# Editing a minibinder against a Fibrella fimbrial protein

The target was a fimbrial protein from Fibrella, possibly a single domain of it.

Target sequence: MNKRVLLFTLCGLLLTLMGWAQTLTVLGNPVINVATAADYQNGVTVLHNTVQVSVAANVQYSLQAKASGNMTSGVRSIPIGQMHLRATNIPGNTNAGFNLSTVYQTLVSSRQTTAVTNYAITLEYKLAGGNAILQPGGAYTTTITFLLTSP

Starting binder: DDDDEEELEAMLKRLLSLDSEGEISPEEPEEQIKKSSKSVTKTSKDKGRILTTATYTLHLVPPGAEEREEVVKEFREILKKKRKKK

A model of the two together, with the target as the first chain:
Amino acid sequence: MNKRVLLFTLCGLLLTLMGWAQTLTVLGNPVINVATAADYQNGVTVLHNTVQVSVAANVQYSLQAKASGNMTSGVRSIPIGQMHLRATNIPGNTNAGFNLSTVYQTLVSSRQTTAVTNYAITLEYKLAGGNAILQPGGAYTTTITFLLTSP
Amino acid sequence: DDDDEEELEAMLKRLLSLDSEGEISPEEPEEQIKKSSKSVTKTSKDKGRILTTATYTLHLVPPGAEEREEVVKEFREILKKKRKKK
């Protein structure tokens, strides 16, 4: 066999393997509105397809999330722990969700026998009600970081 | 229930006090959301593991002063109904 033909064949195989790359894409930005007395009493729940993932077949992967800090508007803030985050549409995922914090916590730990390709993960954003969200109007923001990890 | 009524009164009192604290008003919430809505994706390799991060800005929007007046009316109606049932 010609050494150059073998080398091209091996490079082609490597490119094929590299073409199955892990991806994590933000699809949009949920906005959580507090609009009614019931919202203040009971909190607000929003379902949103926030991220889209791709992972190879039979790969144990995890998706984690953290916040940069409290939700702020100028000098005013709402504790980030008021926001509970959960993945809703991952078969076999046993993670119940968590109150957001500044450390990574696990939304998904999964292995699928079929490749996961551009799969939209539906996140449940549950804002707890009560006194902590009784703040003047404005946009209270924090930065959310997702971490997708695979072997 | 008396516990629920006390909580509702406290929330109403807090809502009414927000008008005296002043509002942050240089930009409307919609415009702030547009300016701060960004996402960044980075992929790296660490000890043979593939690490991919992505970020975005989460927005929480309480009602402004005009919208809050309607919320105050709703709280007052709820309290009125609870007091009538007693």
């Amino acid at each position: 066999m010609n050494k150059r033909v073998l080398l091209f064949t091996l490079c082609g195989l490597l490119l094929t393997l590299m073409g199955w790359a892990q991806t994590l894409t933000v699809l949009g930005n949920p906005v959580i509105n507090v609009a009614t007395a019931a919202d203040y009493q009971n909190g607000v729940t929003v379902l949103h397809n926030t991220v889209q993932v791709s992972v190879a077949a039979n790969v144990q992967y995890s998706l984690q999330a953290k916040a940069s800090g409290n939700m702020t508007s100028g000098v005013r803030s709402i504790p980030i722990g008021q926001m509970h985050l959960r993945a809703t549409n991952i078969p076999g995922n046993t993670n119940a969700g968590f109150n957001l914090s500044t450390v990574y916590q696990t939304l998904v730990s999964s292995r699928q026998t079929t490749a996961v390709t551009n799969y939209a993960i539906t996140l449940e954003y549950k804002l707890a009600g009560g006194n902590a969200i009784l703040q003047p109007g404005g946009a209270y923001t924090t930065t959310i970081t997702f971490l997708l990890t695979s072997p | 229930d008396d516990d629920d009524e006390e909580e509702l009164e406290a929330m109403l009192k807090r809502l009414l006090s927000l008008d005296s604290e002043g509002e942050i008003s240089p930009e409307e919430p919609e415009e702030q959301i547009k300016k701060s809505s960004k996402s960044v994706t980075k992929t790296s390799k660490d000890k043979g593991r593939i690490l991919t991060t992505a970020t975005y800005t989460l927005h929480l929007v309480p009602p402004g002063a005009e919208e809050r007046e309607e919320v105050v009316k709703e709280f007052r109606e709820i309290l009125k109904k609870k007091r009538k049932k007693k």

All structures and outcomes here were computed, with binding predicted from a modelled interface rather than measured.

## Design 1

The binder edits S37->N/V71->I left predicted binding essentially unchanged. N37 turned a glancing contact with target N29 into a hydrogen bond. In the third helix, I71 added target A35 to the valine's contacts with T36, A37 and Y40. The starting binder remained the incumbent.

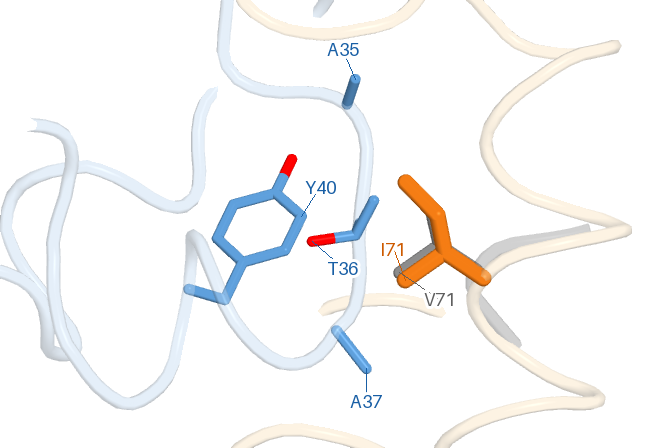
V71->I beside target A35, T36, A37 and Y40, with the old side chain gray, the new one orange and the target blue. Only one of the repeated predictions is pictured each time, with dashes for its possible hydrogen bonds; only those that persist from model to model count as bonds in the text.

## Design 2

M11->L/H59->M ranked level with the incumbent. In the first helix, L11 traded target Y40 and L134 for G130 and N131. In the second strand, M59 kept target V31 and T141, reached A139 and added a backbone hydrogen bond to P30. Neither edit was kept.

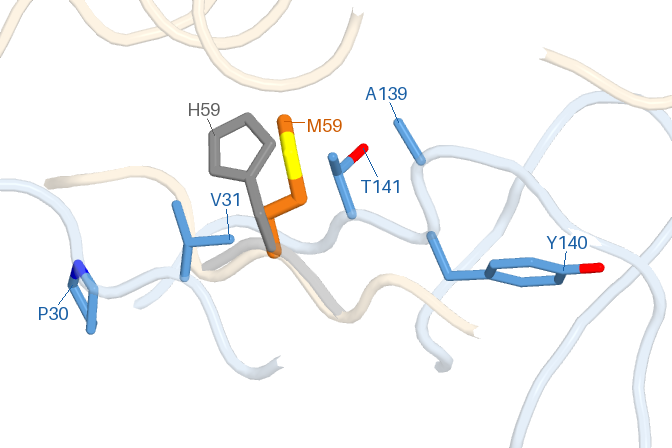
H59->M with target P30, V31, A139, Y140 and T141.

## Design 3

S37->H/I50->H was predicted to be tolerated, without gain. Like the serine, H37 only grazed target N29. H50 lost the isoleucine's packing against target Q22 but preserved backbone hydrogen bonds to Q22 and S150, suggesting that the main chain mattered most at this end of the strand.

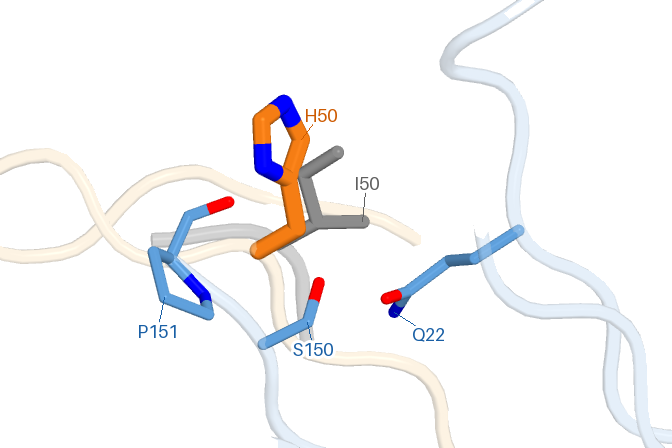
I50->H with target Q22, S150 and P151.

## Design 4

L18->W/L58->E was predicted to bind far more weakly. The binder could not be placed reliably, so its new contacts were unknown. L18 had rested against target L134, Q135 and P136, and L58 against M83, Y125, T142 and I144. Burying a charge in that largely hydrophobic pocket was a plausible cause, though the bulky tryptophan could also have contributed.

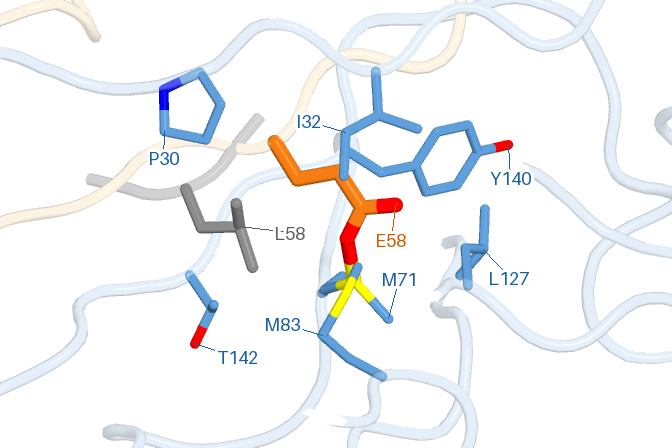
L58->E with target P30, I32, M71, M83, L127, Y140 and T142.

## Design 5

With L58->V/H59->F, the ranking hardly moved. The shorter V58 gave up target M83 and Y125 and touched P30 and I144, retaining its backbone bond to T142. F59 added packing against target N29 and a backbone bond to P30, which may have offset a less filled pocket. The incumbent stood.

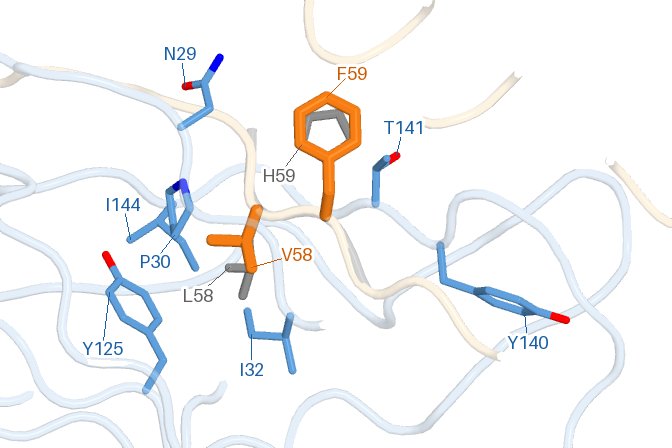
L58->V/H59->F with target N29, P30, I32, Y125, Y140, T141 and I144.

## Design 6

L60->V/P62->L was predicted to bind more tightly and became the incumbent. V60 kept target M71 and L127 but released I32 and I78. Where proline had touched only target Y140, L62 also reached V34, I78 and Q135, and formed a backbone hydrogen bond with G138. Leucine has the amide hydrogen that proline lacks, so it probably extended the strand pairing, although the edits were not tested separately.

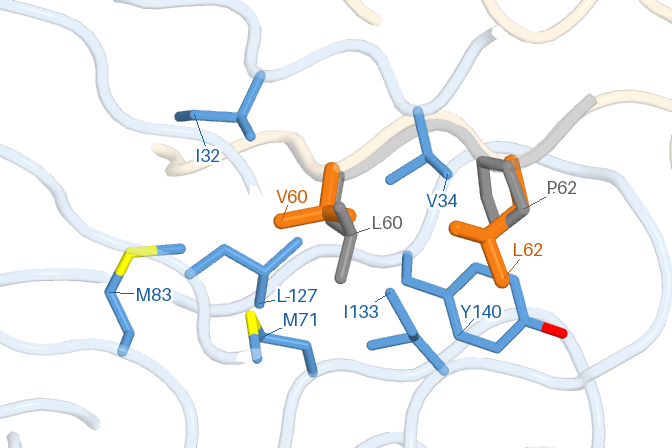
L60->V/P62->L with target I32, V34, M71, M83, L127, I133 and Y140.

## Design 7

E7->R/L58->Q was neither superior nor inferior by the score. R7 brushed target Q41, where the glutamate had made no lasting contact. Q58 lost target M83 but still lay against Y125 and I144, and hydrogen-bonded to the backbone of P30. The pocket apparently accepted an uncharged polar group.

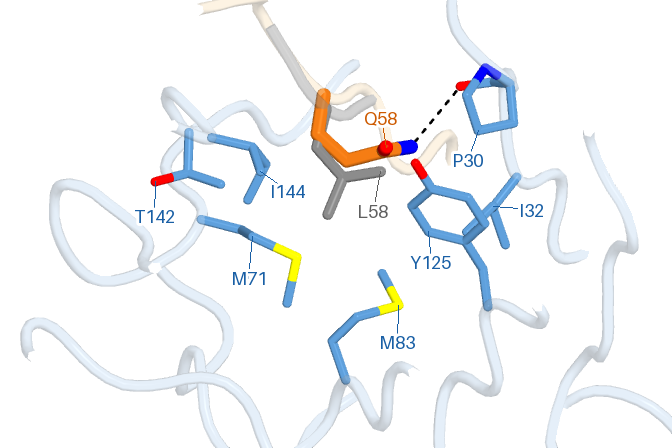
L58->Q with target P30, I32, M71, M83, Y125, T142 and I144.

## Design 8

Predicted binding held steady with I33->M/V60->F. M33, in the second helix, lost target V31 and only skimmed N29. The ring of F60 added packing with target I32, I78 and Y140, but binder L62 lost I78 and binder H59 lost its backbone bond to I32. The extra bulk seemed to redistribute contacts, and the incumbent stayed.

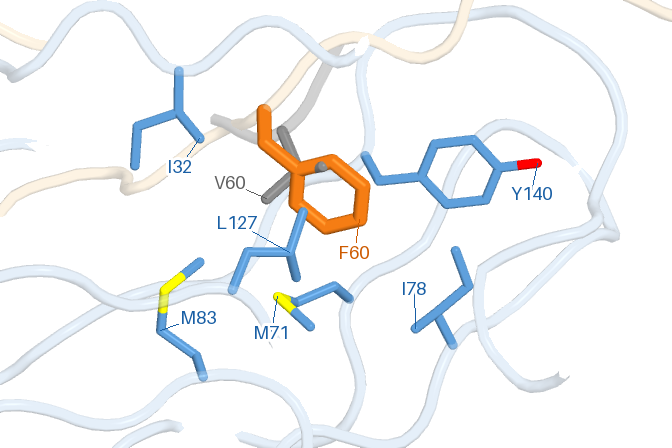
V60->F with target I32, M71, I78, M83, L127 and Y140.

## Design 9

T55->A/V60->I ranked alongside the incumbent. A55 still touched target T145, suggesting little need for the threonine's hydroxyl. I60 kept target M71 and exchanged L127 for I32 and M83, another hydrophobic fit with no predicted advantage.

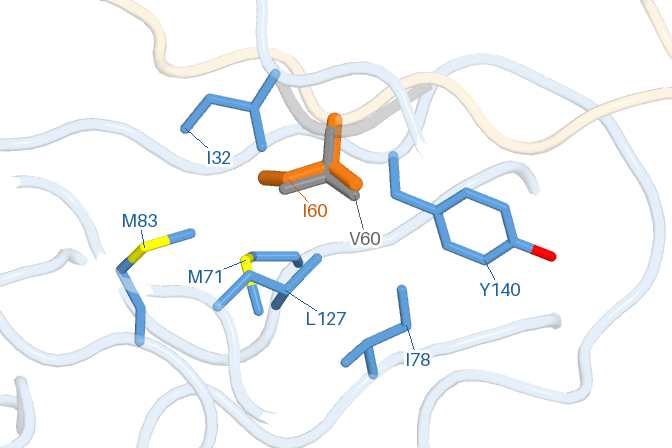
V60->I with target I32, M71, I78, M83, L127 and Y140.

## Design 10

L51->Y/E74->H was a poorer predicted binder and was dropped. Y51 lay against target L147 and T149, as leucine had. In the third helix, H74 touched target A37 but lost the glutamate's hydrogen bond to that residue's backbone and its contact with T36. Neighbouring binder F75 also lost target Y40. A loosened helix was possible, but neither edit could be singled out.

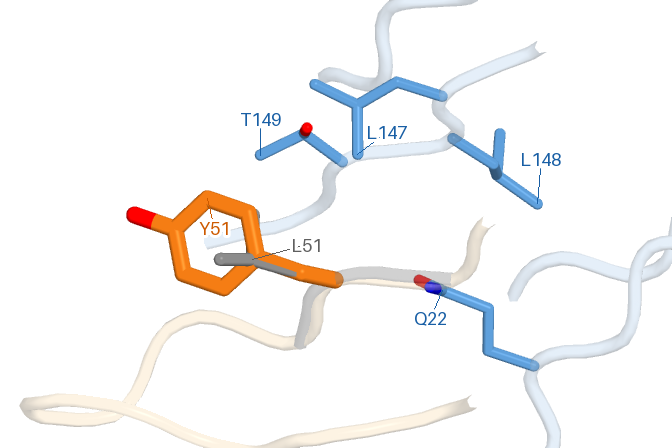
L51->Y with target Q22, L147, L148 and T149.

## Design 11

L8->I/L58->M made no appreciable difference to the ranking. I8 drew back from target Q41. The flexible M58 retained target M83, Y125 and I144 and extended to I32, M71 and L100. Its longer reach into the pocket did not displace the incumbent.

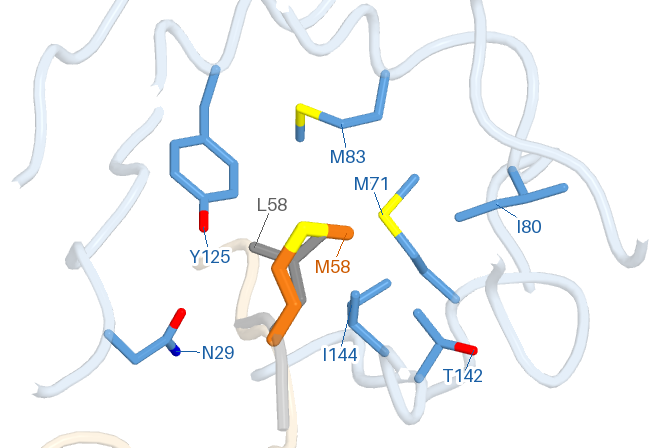
L58->M with target N29, M71, I80, M83, Y125, T142 and I144.

## Design 12

L58->Q/V60->I was predicted to be neutral. Q58 again touched target Y125 and I144, this time without the bond to P30, while I60 took up the M83 contact that position 58 had lost. Both kept their backbone bonds, to target T142 and Y140, which may explain the tolerance.

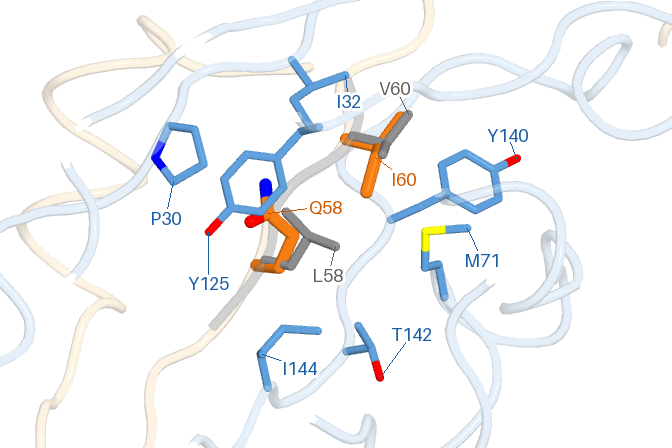
L58->Q/V60->I with target P30, I32, M71, Y125, Y140, T142 and I144.

## Design 13

D19->V/E74->R ranked about even with the incumbent. V19 lost the aspartate's faint contacts with target R76 and P136. Like H74, R74 touched target A37 without hydrogen-bonding to it, so losing that bond was unlikely to explain design 10 on its own.

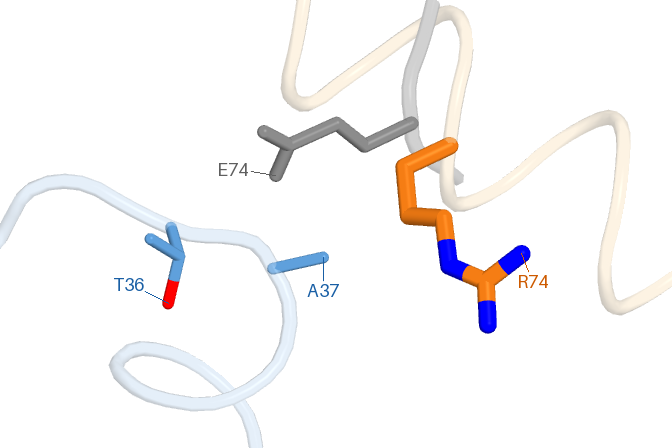
E74->R with target T36 and A37.

## Design 14

L51->H/H59->Y was a comparable predicted binder to the incumbent. H51 kept target L147 and T149 and added a hydrogen bond to the latter. Y59 touched target V31 as well as T141 and retained the backbone bond to I32. Position 51 could thus hold a ring, and the contacts did not explain why design 10 had fared differently.

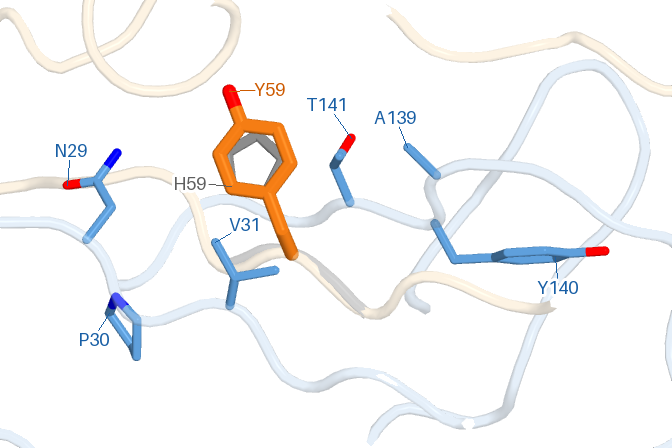
H59->Y with target N29, P30, V31, A139, Y140 and T141.

## Design 15

The ranking was unaffected by T55->N/Y56->F. N55 touched target T143 in addition to T145. F56 lost the tyrosine's hydrogen bond to target Y125 but preserved its packing against V26, N29, P30, T50, Y125, I144 and F146. The ring therefore appeared more important than the hydroxyl.

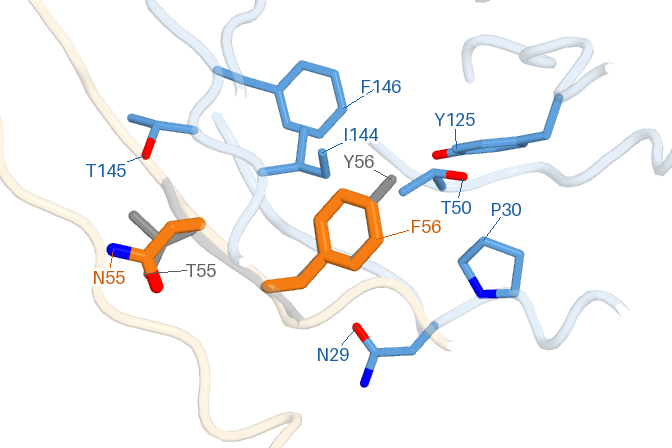
T55->N/Y56->F with target N29, P30, T50, Y125, I144, T145 and F146.

## Design 16

L8->I/L58->F was predicted to bind about as tightly as the incumbent. I8 maintained the contact with target Q41. F58 kept the leucine's partners and added target P30, I32 and M71. As with methionine, the pocket had room for a larger side chain, but the pair was not carried forward.

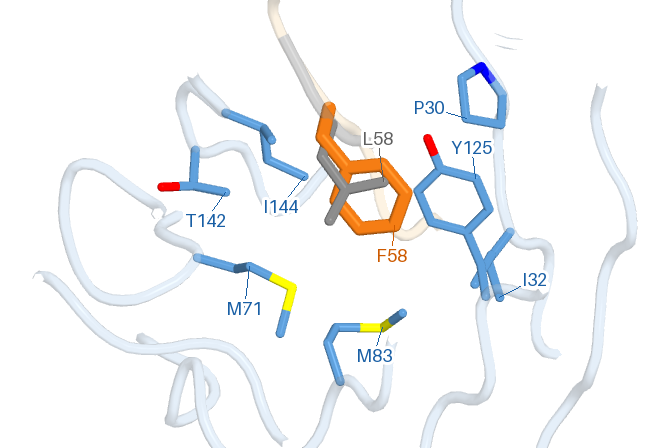
L58->F with target P30, I32, M71, M83, Y125, T142 and I144.

## Design 17

L18->I/P29->Q was predicted to be advantageous and replaced the incumbent. I18 met the same target residues as leucine: L134, Q135 and P136. In the second helix, Q29 reached target G138, whereas proline had made no stable contact, and binder I33 gained target A139. Removing the proline may have let this helix settle against the target, though a contribution from I18 could not be excluded.

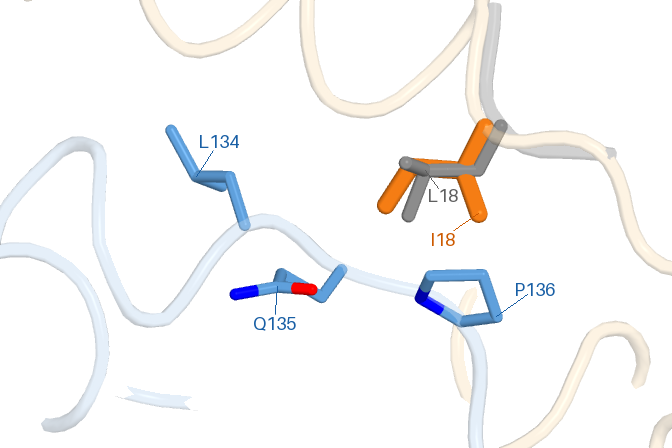
L18->I with target L134, Q135 and P136.

## Design 18

L51->I/L58->D ranked lower and was discarded. I51 only grazed target L147 and T149, against which leucine had sat. D58 retained the backbone bond to target T142 but lost all packing with P30, M83, Y125, T142 and I144. A short, charged side chain probably suited this pocket poorly, consistent with design 4, although the looser I51 may have shared the cost.

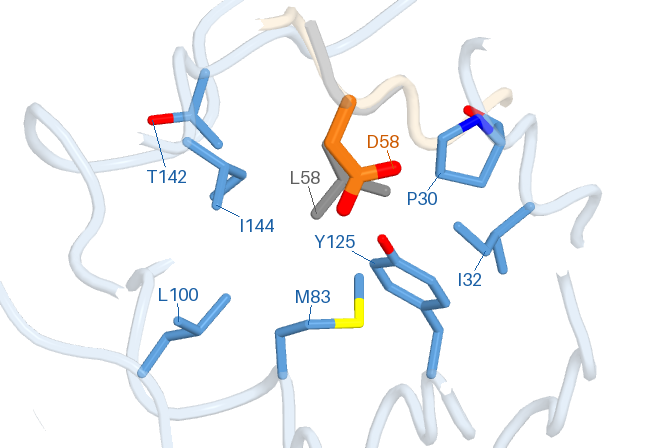
L58->D with target P30, I32, M83, L100, Y125, T142 and I144.

## What the predictions favor

Design 17 was the best overall. It carried L18->I/P29->Q/L60->V/P62->L and ranked far higher than the starting binder, with a confidently modelled interface.

Final binder: DDDDEEELEAMLKRLLSIDSEGEISPEEQEEQIKKSSKSVTKTSKDKGRILTTATYTLHVVLPGAEEREEVVKEFREILKKKRKKK

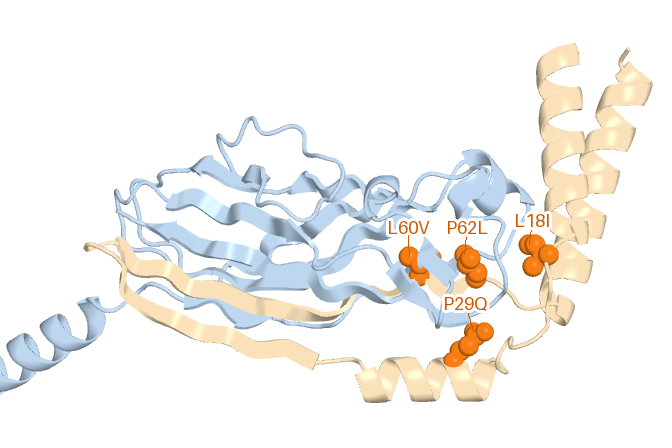
The final complex, with the target pale blue, the binder pale orange and side chains that differ from the start as orange spheres.

The predictions favored a binder strand, residues 50 to 62, whose backbone paired with the target from S150 to G138 and with P30, I32 and V34 on its other edge. Alternating side chains filled the hydrophobic groove between them. Position 56 suited an aromatic ring near target Y125 and F146. Position 58 accepted leucine, valine, methionine, phenylalanine or glutamine, and position 60 accepted hydrophobic residues from valine to phenylalanine. Leucine at 62 reached target V34, I78 and Y140. Positions 55 and 59 tolerated varied chemistry.

Outside the strand, hydrophobic binder residues M11, L15, I18, V71 and F75 covered the target surface around A37, Y40 and L134, and Q29 touched target G138. Both gains came from pairs that replaced a proline, at 62 or 29.

The predictions argued chiefly against an acidic residue at 58, although each was tested with a second edit. Tryptophan at 18, isoleucine at 51 and the pair L51->Y/E74->H also appeared only in poorer predicted binders. Extra bulk at 58 or 60 added contacts without improving the ranking.